# An antibody Fv against a RelE/ParE family toxin

The starting design was an antibody Fv seated against a type II toxin-antitoxin system RelE/ParE family toxin from Mobiluncus, with VL on a helix and VH across neighboring loops and strands. All structures and binding outcomes here were computed, not measured.

Target: MFIAPLAERQIDAIYAYLASALLVPETAIEIVDAIEEGILSLEVMPNQGALRKTGAYAGQYRQMFAGRFVIMYWVDDAARTVMVVAVKHTLQDF

Starting design: VH: EVQLVESGGGLVQPGGSLRLSCAASGFTISSYEIHWVRQAPGKGLEWVASILSAMGLTYYADSVKGRFTISADTSKNTAYLQMNSLRAEDTAVYYCARLGGLRPGDYDERMYWGQGTLVTVSS VL: DIQMTQSPSSLSASVGDRVTITCRASQSINNYLAWYQQKPGKAPKLLIYSASSLQSGVPSRFSGSRSGTDFTLTISSLQPEDFATYYCQQYLITPLTFGQGTKVEIK

A model of the two together, with the target as the first chain:
Amino acid sequence: MFIAPLAERQIDAIYAYLASALLVPETAIEIVDAIEEGILSLEVMPNQGALRKTGAYAGQYRQMFAGRFVIMYWVDDAARTVMVVAVKHTLQDF
Amino acid sequence: EVQLVESGGGLVQPGGSLRLSCAASGFTISSYEIHWVRQAPGKGLEWVASILSAMGLTYYADSVKGRFTISADTSKNTAYLQMNSLRAEDTAVYYCARLGGLRPGDYDERMYWGQGTLVTVSS
Amino acid sequence: DIQMTQSPSSLSASVGDRVTITCRASQSINNYLAWYQQKPGKAPKLLIYSASSLQSGVPSRFSGSRSGTDFTLTISSLQPEDFATYYCQQYLITPLTFGQGTKVEIK
């Protein structure tokens, strides 16, 4: 399992916004925990997400939901690992 | 060696259009965030637009939304900024920059900048 | 949007002085802060990334620190080549935002 720098920044941004801008740190923890649980589920069920049809890597990228957030990833069959590339709110463009 | 080279700047009248290019070498643009940042003469730095071409995602500053379009041609390893309906306040040096990395081998928090191209919007 | 408030806007100092420049983020940005040096007619040059990590080739007199949402760039002993404008920048989320800059003049 590898998490790209963009995805790490996006998870940190979600936490920081909820905890420090909206002042709901307990909710921030619950949401980040749900995202992390979704990411960990990909080690067991890597193909659960739907194939994405747009972008330079169309047909390779998958997406899955963790609550109101989308986890974007691809499966590296040669390395036998999952590459998480982005995490975004379903109502936001990243 | 990571390198970004901007081109296409020049003098244009208000309401005109101009297309900027950012030719990348030493890395593949689809593996990174590509940003345009501008600096008006004697002023600070202002982020303009970003593209994550691997995912087909684009982002724009409110000041340029609807007028500017960022795009990429991965076969030429080049990003573009199409600037329409130009205004005097768009006069600036435009920098292309690389940030982040979408794959484990590309992991880098450091922003790499080109040398910039000047756009002057005046009558 | 995350606002970056940088101070001072300018300063004058002598060679050998300790110089500090501060930057405050309007919300938490964790360590996603960079410092740049810019000389006239040149692109910004990266000095510090991740709040405190020194970029390769940057002299060790430059350092960065963080306390909450307050960030500091320090030049421990100012040199003549340090005449420039300095910017902080957050890179947590778009829009990427910059401080307004600090012009450092050598007496």
């Amino acid at each position: 399992m590898f998490i790209a720098p963009l995805a790490e920044r996006q998870i940190d941004a979600i936490y920081a916004y909820l905890a420090s801008a909206l002042l709901v740190p307990e909710t921030a923890i619950e949401i980040v925990d749900a995202i992390e649980e979704g990411i960990l589920s990909l080690e067991v069920m890597p193909n659960q997400g739907a194939l994405r049809k747009t972008g330079a890597y169309a047909g390779q990228y998958r997406q899955m939901f963790a609550g109101r957030f989308v986890i974007m990833y691809w499966v590296d069959d040669a390395a036998r690992t999952v590459m998480v590339v982005a995490v975004k709110h379903t109502l936001q463009d990243f | 060696e990571v390198q970004l080279v901007e081109s296409g700047g020049g003098l244009v009248q208000p309401g005109g259009s101009l297309r900027l290019s950012c030719a990348a070498s030493g890395f593949t643009i689809s593996s990174y965030e590509i940003h345009w940042v501008r600096q008006a003469p004697g002023k600070g730095l202002e982020w303009v637009a970003s593209i994550l071409s691997a995912m087909g995602l684009t982002y724009y500053a409110d000041s340029v939304k609807g007028r500017f379009t960022i795009s990429a041609d991965t076969s030429k390893n080049t990003a573009y900024l199409q600037m329409n309906s130009l205004r005097a306040e768009d006069t600036a040096v435009y920098y292309c920059a690389r940030l982040g990395g979408l794959r484990p081998g590309d992991y880098d928090e450091r922003m790499y900048w080109g040398q910039g191209t000047l756009v002057t919007v005046s009558s | 949007d995350i606002q970056m408030t940088q101070s001072p806007s300018s300063l004058s100092a002598s060679v050998g002085d300790r110089v500090t420049i501060t930057c405050r983020a309007s919300q938490s940005i964790n360590n996603y802060l960079a410092w740049y040096q810019q000389k006239p007619g040149k692109a910004p040059k990266l000095l510090i990334y991740s709040a405190s990590s020194l970029q390769s080739g940057v002299p060790s007199r430059f350092s960065g620190s963080r306390s909450g949402t307050d960030f500091t760039l320090t030049i421990s002993s100012l040199q003549p080549e340090d005449f420039a404008t300095y910017y902080c920048q957050q890179y947590l989320i778009t829009p990427l935002t910059f401080g307004q800059g600090t012009k450092v003049e050598i007496k």

Numbering is sequential along each chain. Binder residues are marked VH or VL, and all others belong to the target.

VH E33 formed a salt bridge with R9, while VL Y32 hydrogen-bonded to D12. CDR-H2 paired backbone to backbone with A56, and CDR-H3 lay against F2, P5, L6, W74 and M83.

## The A56 loop and the helix

Step 1 changed A to Y at VH position 54 and L to A at VH position 102. The alanine had bonded to the A56 backbone and rested on Y57, and the leucine had touched L6. The predicted binding verdict: worsened. No reliable pose emerged, so contacts could not explain the loss.

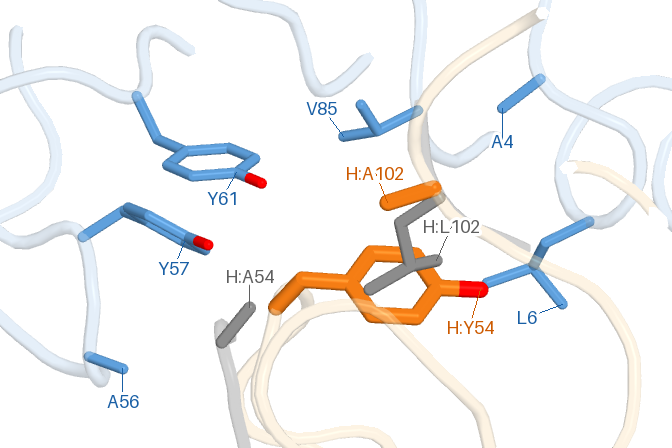
VH A54Y and L102A laid onto the earlier pose near L6, A56 and Y57, with old side chains gray, new ones orange and target residues blue. Only one of the repeated predictions is pictured each time, with dashes for its possible hydrogen bonds; the text goes by what most predictions agree on, which may be fewer bonds.

Step 2 changed G to D at VH position 56 and Q to V at VL position 27. The glycine had grazed G55, and the glutamine Y17, S20 and A21. I'd call the pair a big winner for predicted binding, and it replaced the start as the reference, the best design so far. VH D56 lightly touched R52 and the T54 to A56 stretch, while VL V27 settled on A21. VH E33, L99 and Y107 gained packing on L6, R9 and I3, respectively. This added burial may have outweighed losing the backbone bonds to A56.

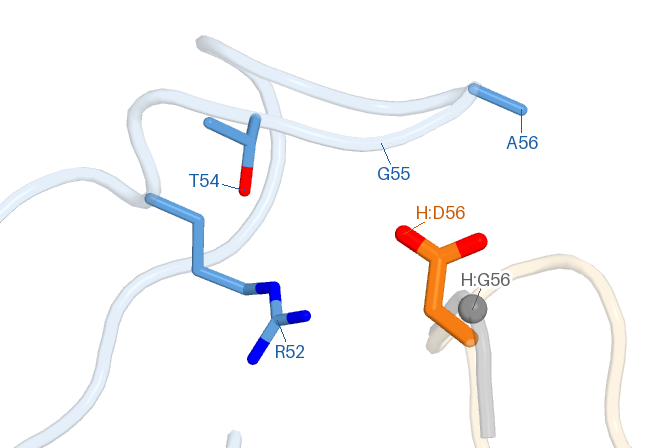
VH G56D beside R52, T54, G55 and A56.

Step 3 changed A to I at VH position 54 and L to Y at VH position 99, which had contacted Y57 and R9, respectively. This sequence was predicted to bind far more loosely. Both contacts persisted and the isoleucine also reached Y61, but packing on L6, V85 and W74 was lost elsewhere. The larger side chains may have propped the interface apart.

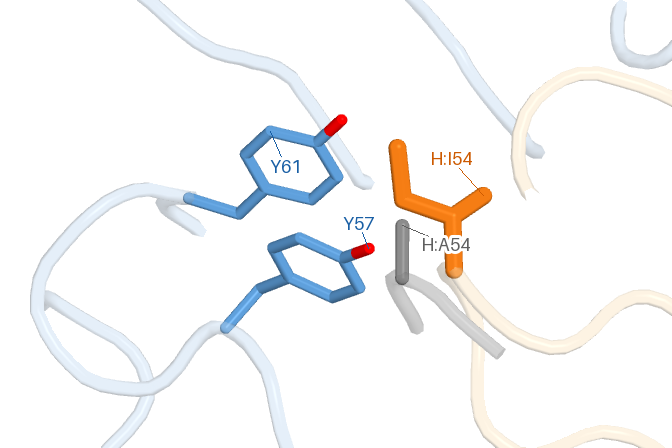
VH A54I beside Y57 and Y61.

Step 4 changed Y to F at VH position 107 and Y to N at VL position 32. The first tyrosine had covered I3, A4 and P5, while the second had lain against R9 and hydrogen-bonded to D12. The mutant's computed classification was strongly affinity-reducing. Its placement was uncertain, though asparagine probably lacked the reach to replace the VL tyrosine.

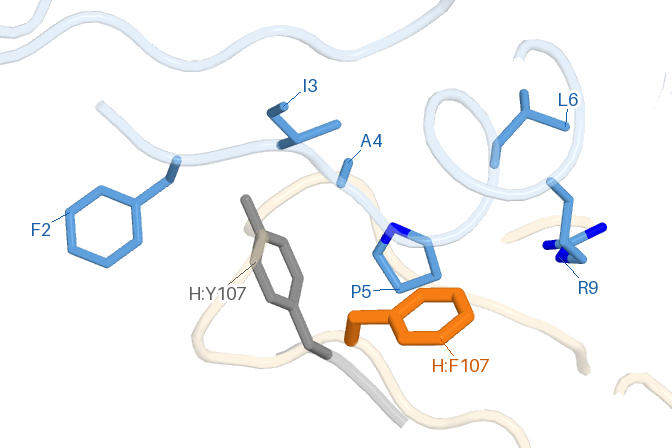
VH Y107F laid onto the earlier pose near I3, A4 and P5.

Step 5 changed A to V at VH position 54 and R to I at VH position 103, previously against Y57 and W74, respectively. The edits were predicted to strongly disfavor complex formation. Without a dependable pose, the cause remained open.

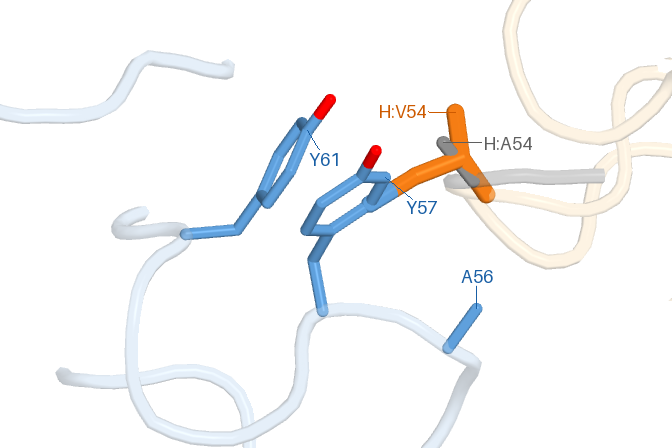
VH A54V with A56, Y57 and Y61.

Step 6 changed D to T at VH position 56 and Y to G at VL position 32. The aspartate had skimmed the A56 loop, and the tyrosine had held R9 and D12. My reading of the prediction is that binding weakened greatly. No trustworthy pose resulted, but this second loss involving VL Y32 suggested that its ring and hydroxyl mattered.

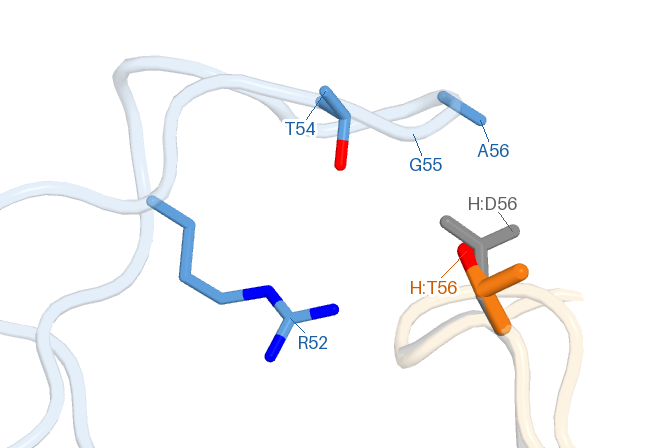
VH D56T laid onto the earlier pose near R52, T54, G55 and A56.

## The C-terminus and the R9 salt bridge

Step 7 changed Y to N at VH position 59 and S to V at VL position 28. In the reference, the tyrosine had only brushed Q10, and the serine A16 and S20. The predicted binding verdict: improved, making this the reference. VH N59 lay against D93 and F94, and VL V28 against S20. VH S50 and L52 also met F94, and VH S53 regained its backbone bond to A56. The smaller asparagine may have let the target's tail settle in, although the valine could also have contributed.

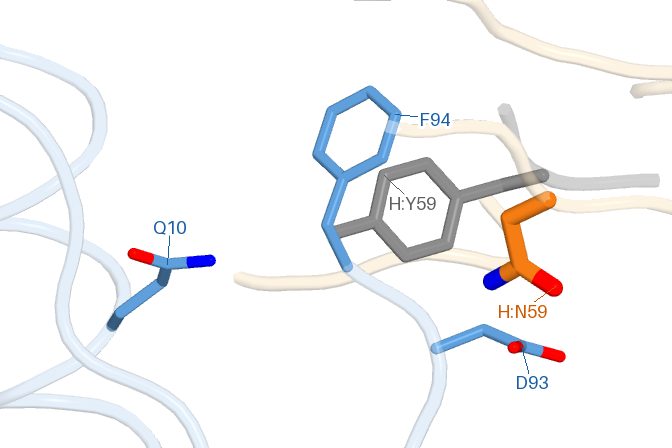
VH Y59N with Q10, D93 and F94.

Step 8 changed E to D at VH position 33 and I to L at VH position 51. The glutamate had touched L6 and paired with R9, while the isoleucine had scarcely reached F94. I'd call the pair a heavy loser for predicted binding. Neither new residue kept a stable target contact, and the pose shifted, losing packing on F94 and a bond to A56. Aspartate keeps the charge but is one carbon shorter, perhaps too short for this salt bridge.

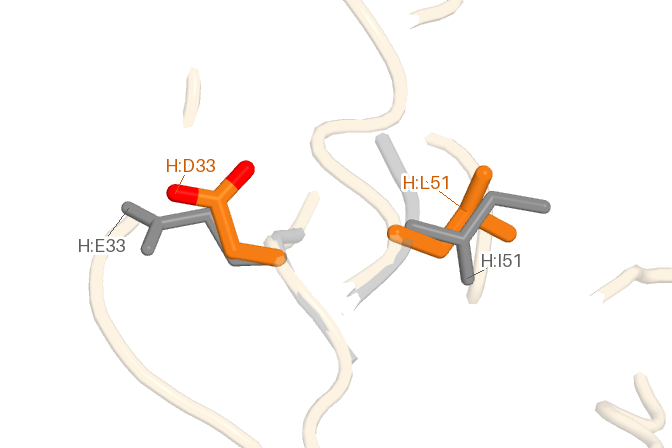
VH E33D and I51L, with the old binder laid onto the new pose.

## CDR-H2, CDR-H3 and the strand surface

Step 9 changed S to Y at VH position 50 and L to K at VH position 102, which had rested on F94 and V85, respectively. The sequence was modelled as binding much more loosely. The tyrosine found no lasting partner, and the lysine hydrogen-bonded to Y61. A salt bridge appeared between VH D56 and R52, but backbone bonds to A56 and Y57 were lost. New polar contacts apparently could not repay the lost packing and backbone pairing.

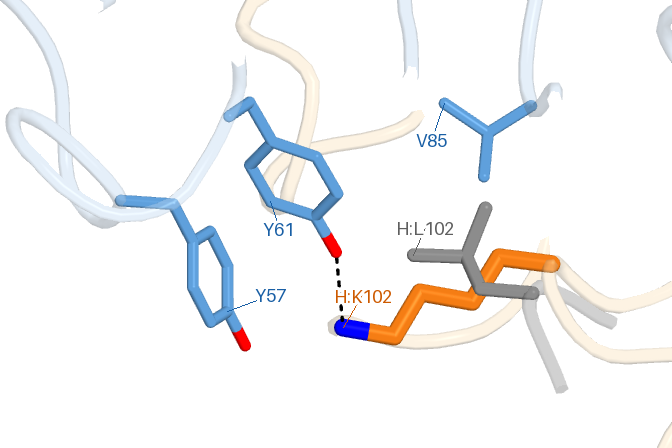
VH L102K with Y57, Y61 and V85.

Step 10 changed A to V at VH position 54 and P to I at VH position 104. The alanine had touched Y57 and bonded to the A56 and Y57 backbones, and the proline had sat on F2 and M83. The pair was expected to disfavor complex formation sharply. The valine traded those bonds for one to R52, the isoleucine added A4, and packing on L6 and F94 fell away elsewhere. Branching in one loop or lost rigidity in the other may have disturbed the fit.

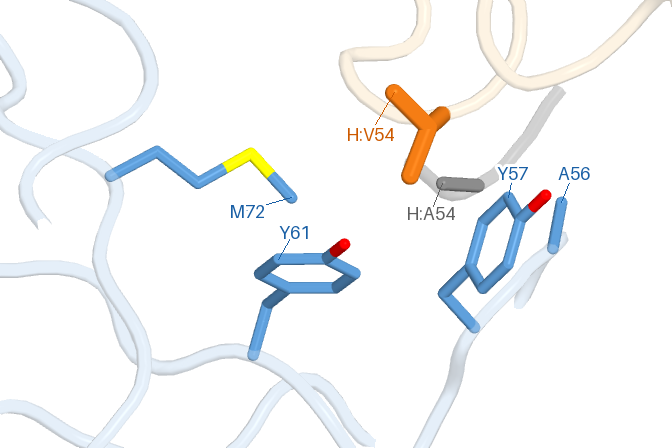
VH A54V with A56, Y57, Y61 and M72.

Step 11 changed A to F at VH position 54 and L to E at VL position 92. The alanine had paired with A56 and Y57, and the leucine had covered R9, D12 and A13. My reading is that predicted binding weakened greatly. The Fv adopted a different pose, with VH F54 on L18, L22 and V24, and VL E92 on F65. Bulk at the loop, or a negative charge near D12, plausibly disfavored the original site.

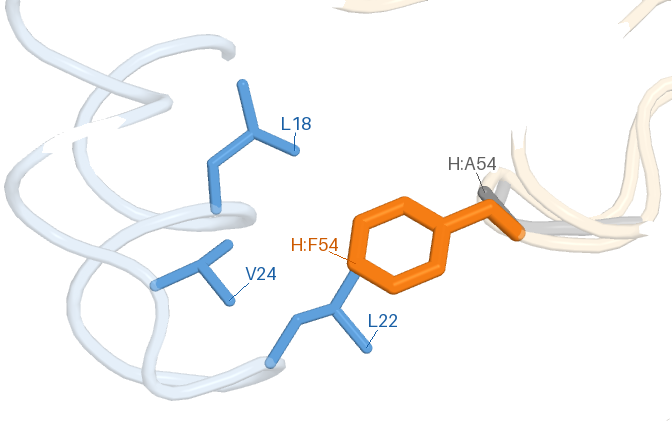
VH A54F near L18, L22 and V24, with the old binder laid onto the new pose.

Step 12 changed A to G at VH position 54 and R to S at VH position 103. The alanine had engaged A56 and Y57, and the arginine W74. The predicted binding verdict: much worsened. The glycine only grazed Y57 and Y61, and the serine P5, while packing on L6, R9 and V85 diminished. Serine probably could not replace arginine's long side chain against the tryptophan ring.

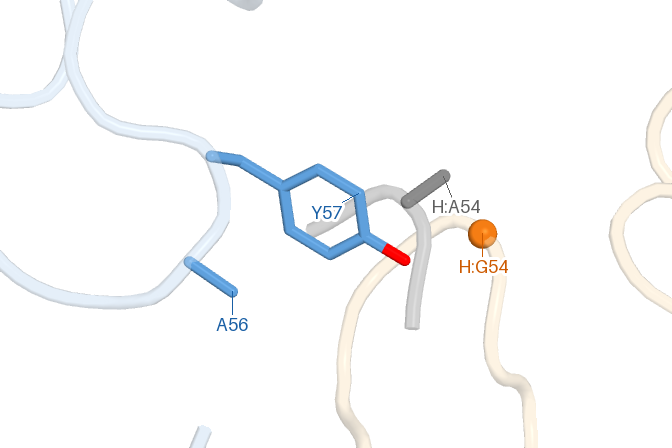
VH A54G beside A56 and Y57.

Step 13 changed L to I at VH position 102 and Y to R at VL position 91. The leucine had rested on V85, and the tyrosine had brushed R9. The computed classification was affinity-reducing. The isoleucine kept V85, but VH R103 lost W74. VL R91 made a backbone hydrogen bond to R9 while bringing two positive charges together, a likely cost.

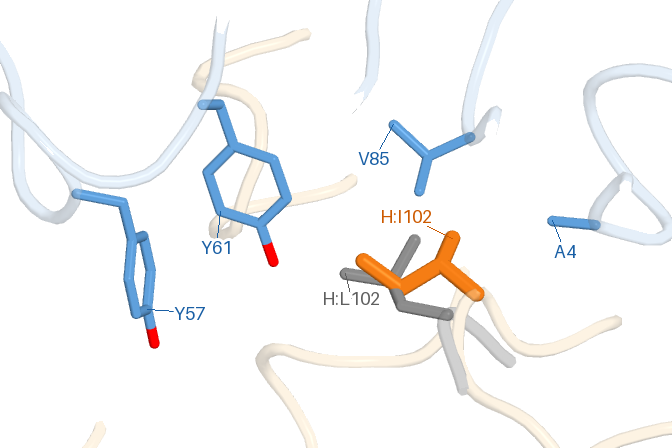
VH L102I with A4, Y57, Y61 and V85.

## The CDR-H2 turn and the CDR-L1 edge

Step 14 changed A to G at VH position 54 and V to Q at VL position 27. The alanine had paired with A56 and Y57, and the valine had touched A21. The edits were predicted to favor complex formation, and this became the reference. VH G54 kept both backbone bonds, while VL Q27 made only glancing contacts. VH S31 gained a hydrogen bond to Y57, and VL V28 reached A16. Glycine's flexibility may have eased the fit, though step 12 showed that it did not guarantee a gain.

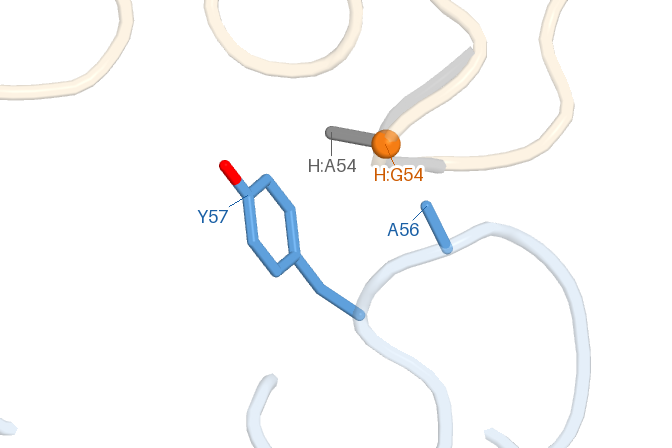
VH A54G with A56 and Y57.

Step 15 changed G to A at VH position 54 and D to G at VH position 56. The glycine had bonded to A56 and Y57, and the aspartate had leaned on T54. I'd call the pair a loser for predicted binding. VH A54 kept the backbone bonds, but VH G56 merely skimmed G55. Losing the T54 contact, along with the bond from VH M55 to Y61, may explain the decline.

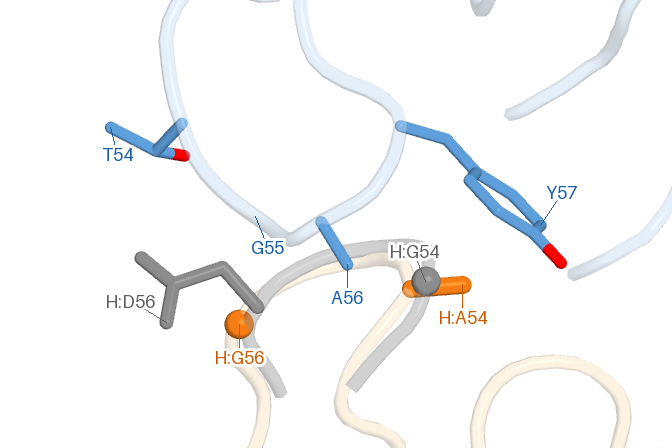
VH G54A and D56G beside T54, G55, A56 and Y57.

## The whole interface

The best design came from step 14 and was predicted to bind far better than the start, with a confidently modelled interface. It differed from the start by carrying VH G54, VH D56, VH N59 and VL V28.

Final design: VH: EVQLVESGGGLVQPGGSLRLSCAASGFTISSYEIHWVRQAPGKGLEWVASILSGMDLTNYADSVKGRFTISADTSKNTAYLQMNSLRAEDTAVYYCARLGGLRPGDYDERMYWGQGTLVTVSS VL: DIQMTQSPSSLSASVGDRVTITCRASQVINNYLAWYQQKPGKAPKLLIYSASSLQSGVPSRFSGSRSGTDFTLTISSLQPEDFATYYCQQYLITPLTFGQGTKVEIK

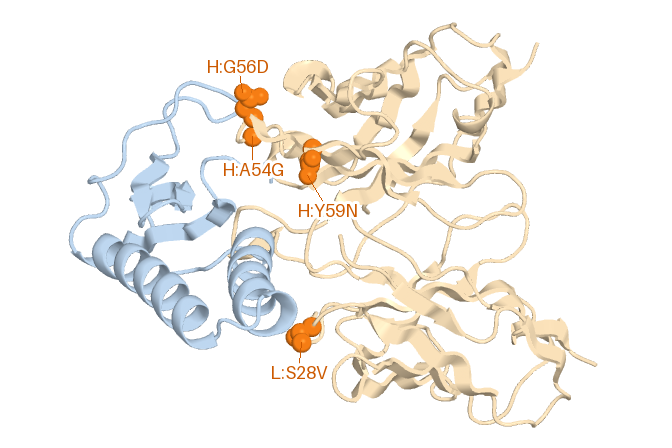
The final complex, with the target pale blue, the binder pale orange and side chains that differ from the start as orange spheres.

Because edits came in pairs, preferences at single positions remain inferences. Along the helix, the predictions favored a long acidic side chain at VH 33 for R9, tyrosine at VL 32 for D12, and aliphatic packing from VL 28, VL 92 and VH 99. Across the strands, they favored VH L102 on V85, VH R103 on W74 and VH P104 on F2 and M83. In CDR-H2, they favored glycine or alanine at VH 54 for backbone pairing, aspartate at VH 56 beside T54, and compact residues at VH 50 and VH 59 near the target's tail.

The predictions argued against branched or aromatic residues at VH 54, shorter side chains at VH 33, VH 103 or VL 32, a charge at VH 102, and like charges beside R9 or D12.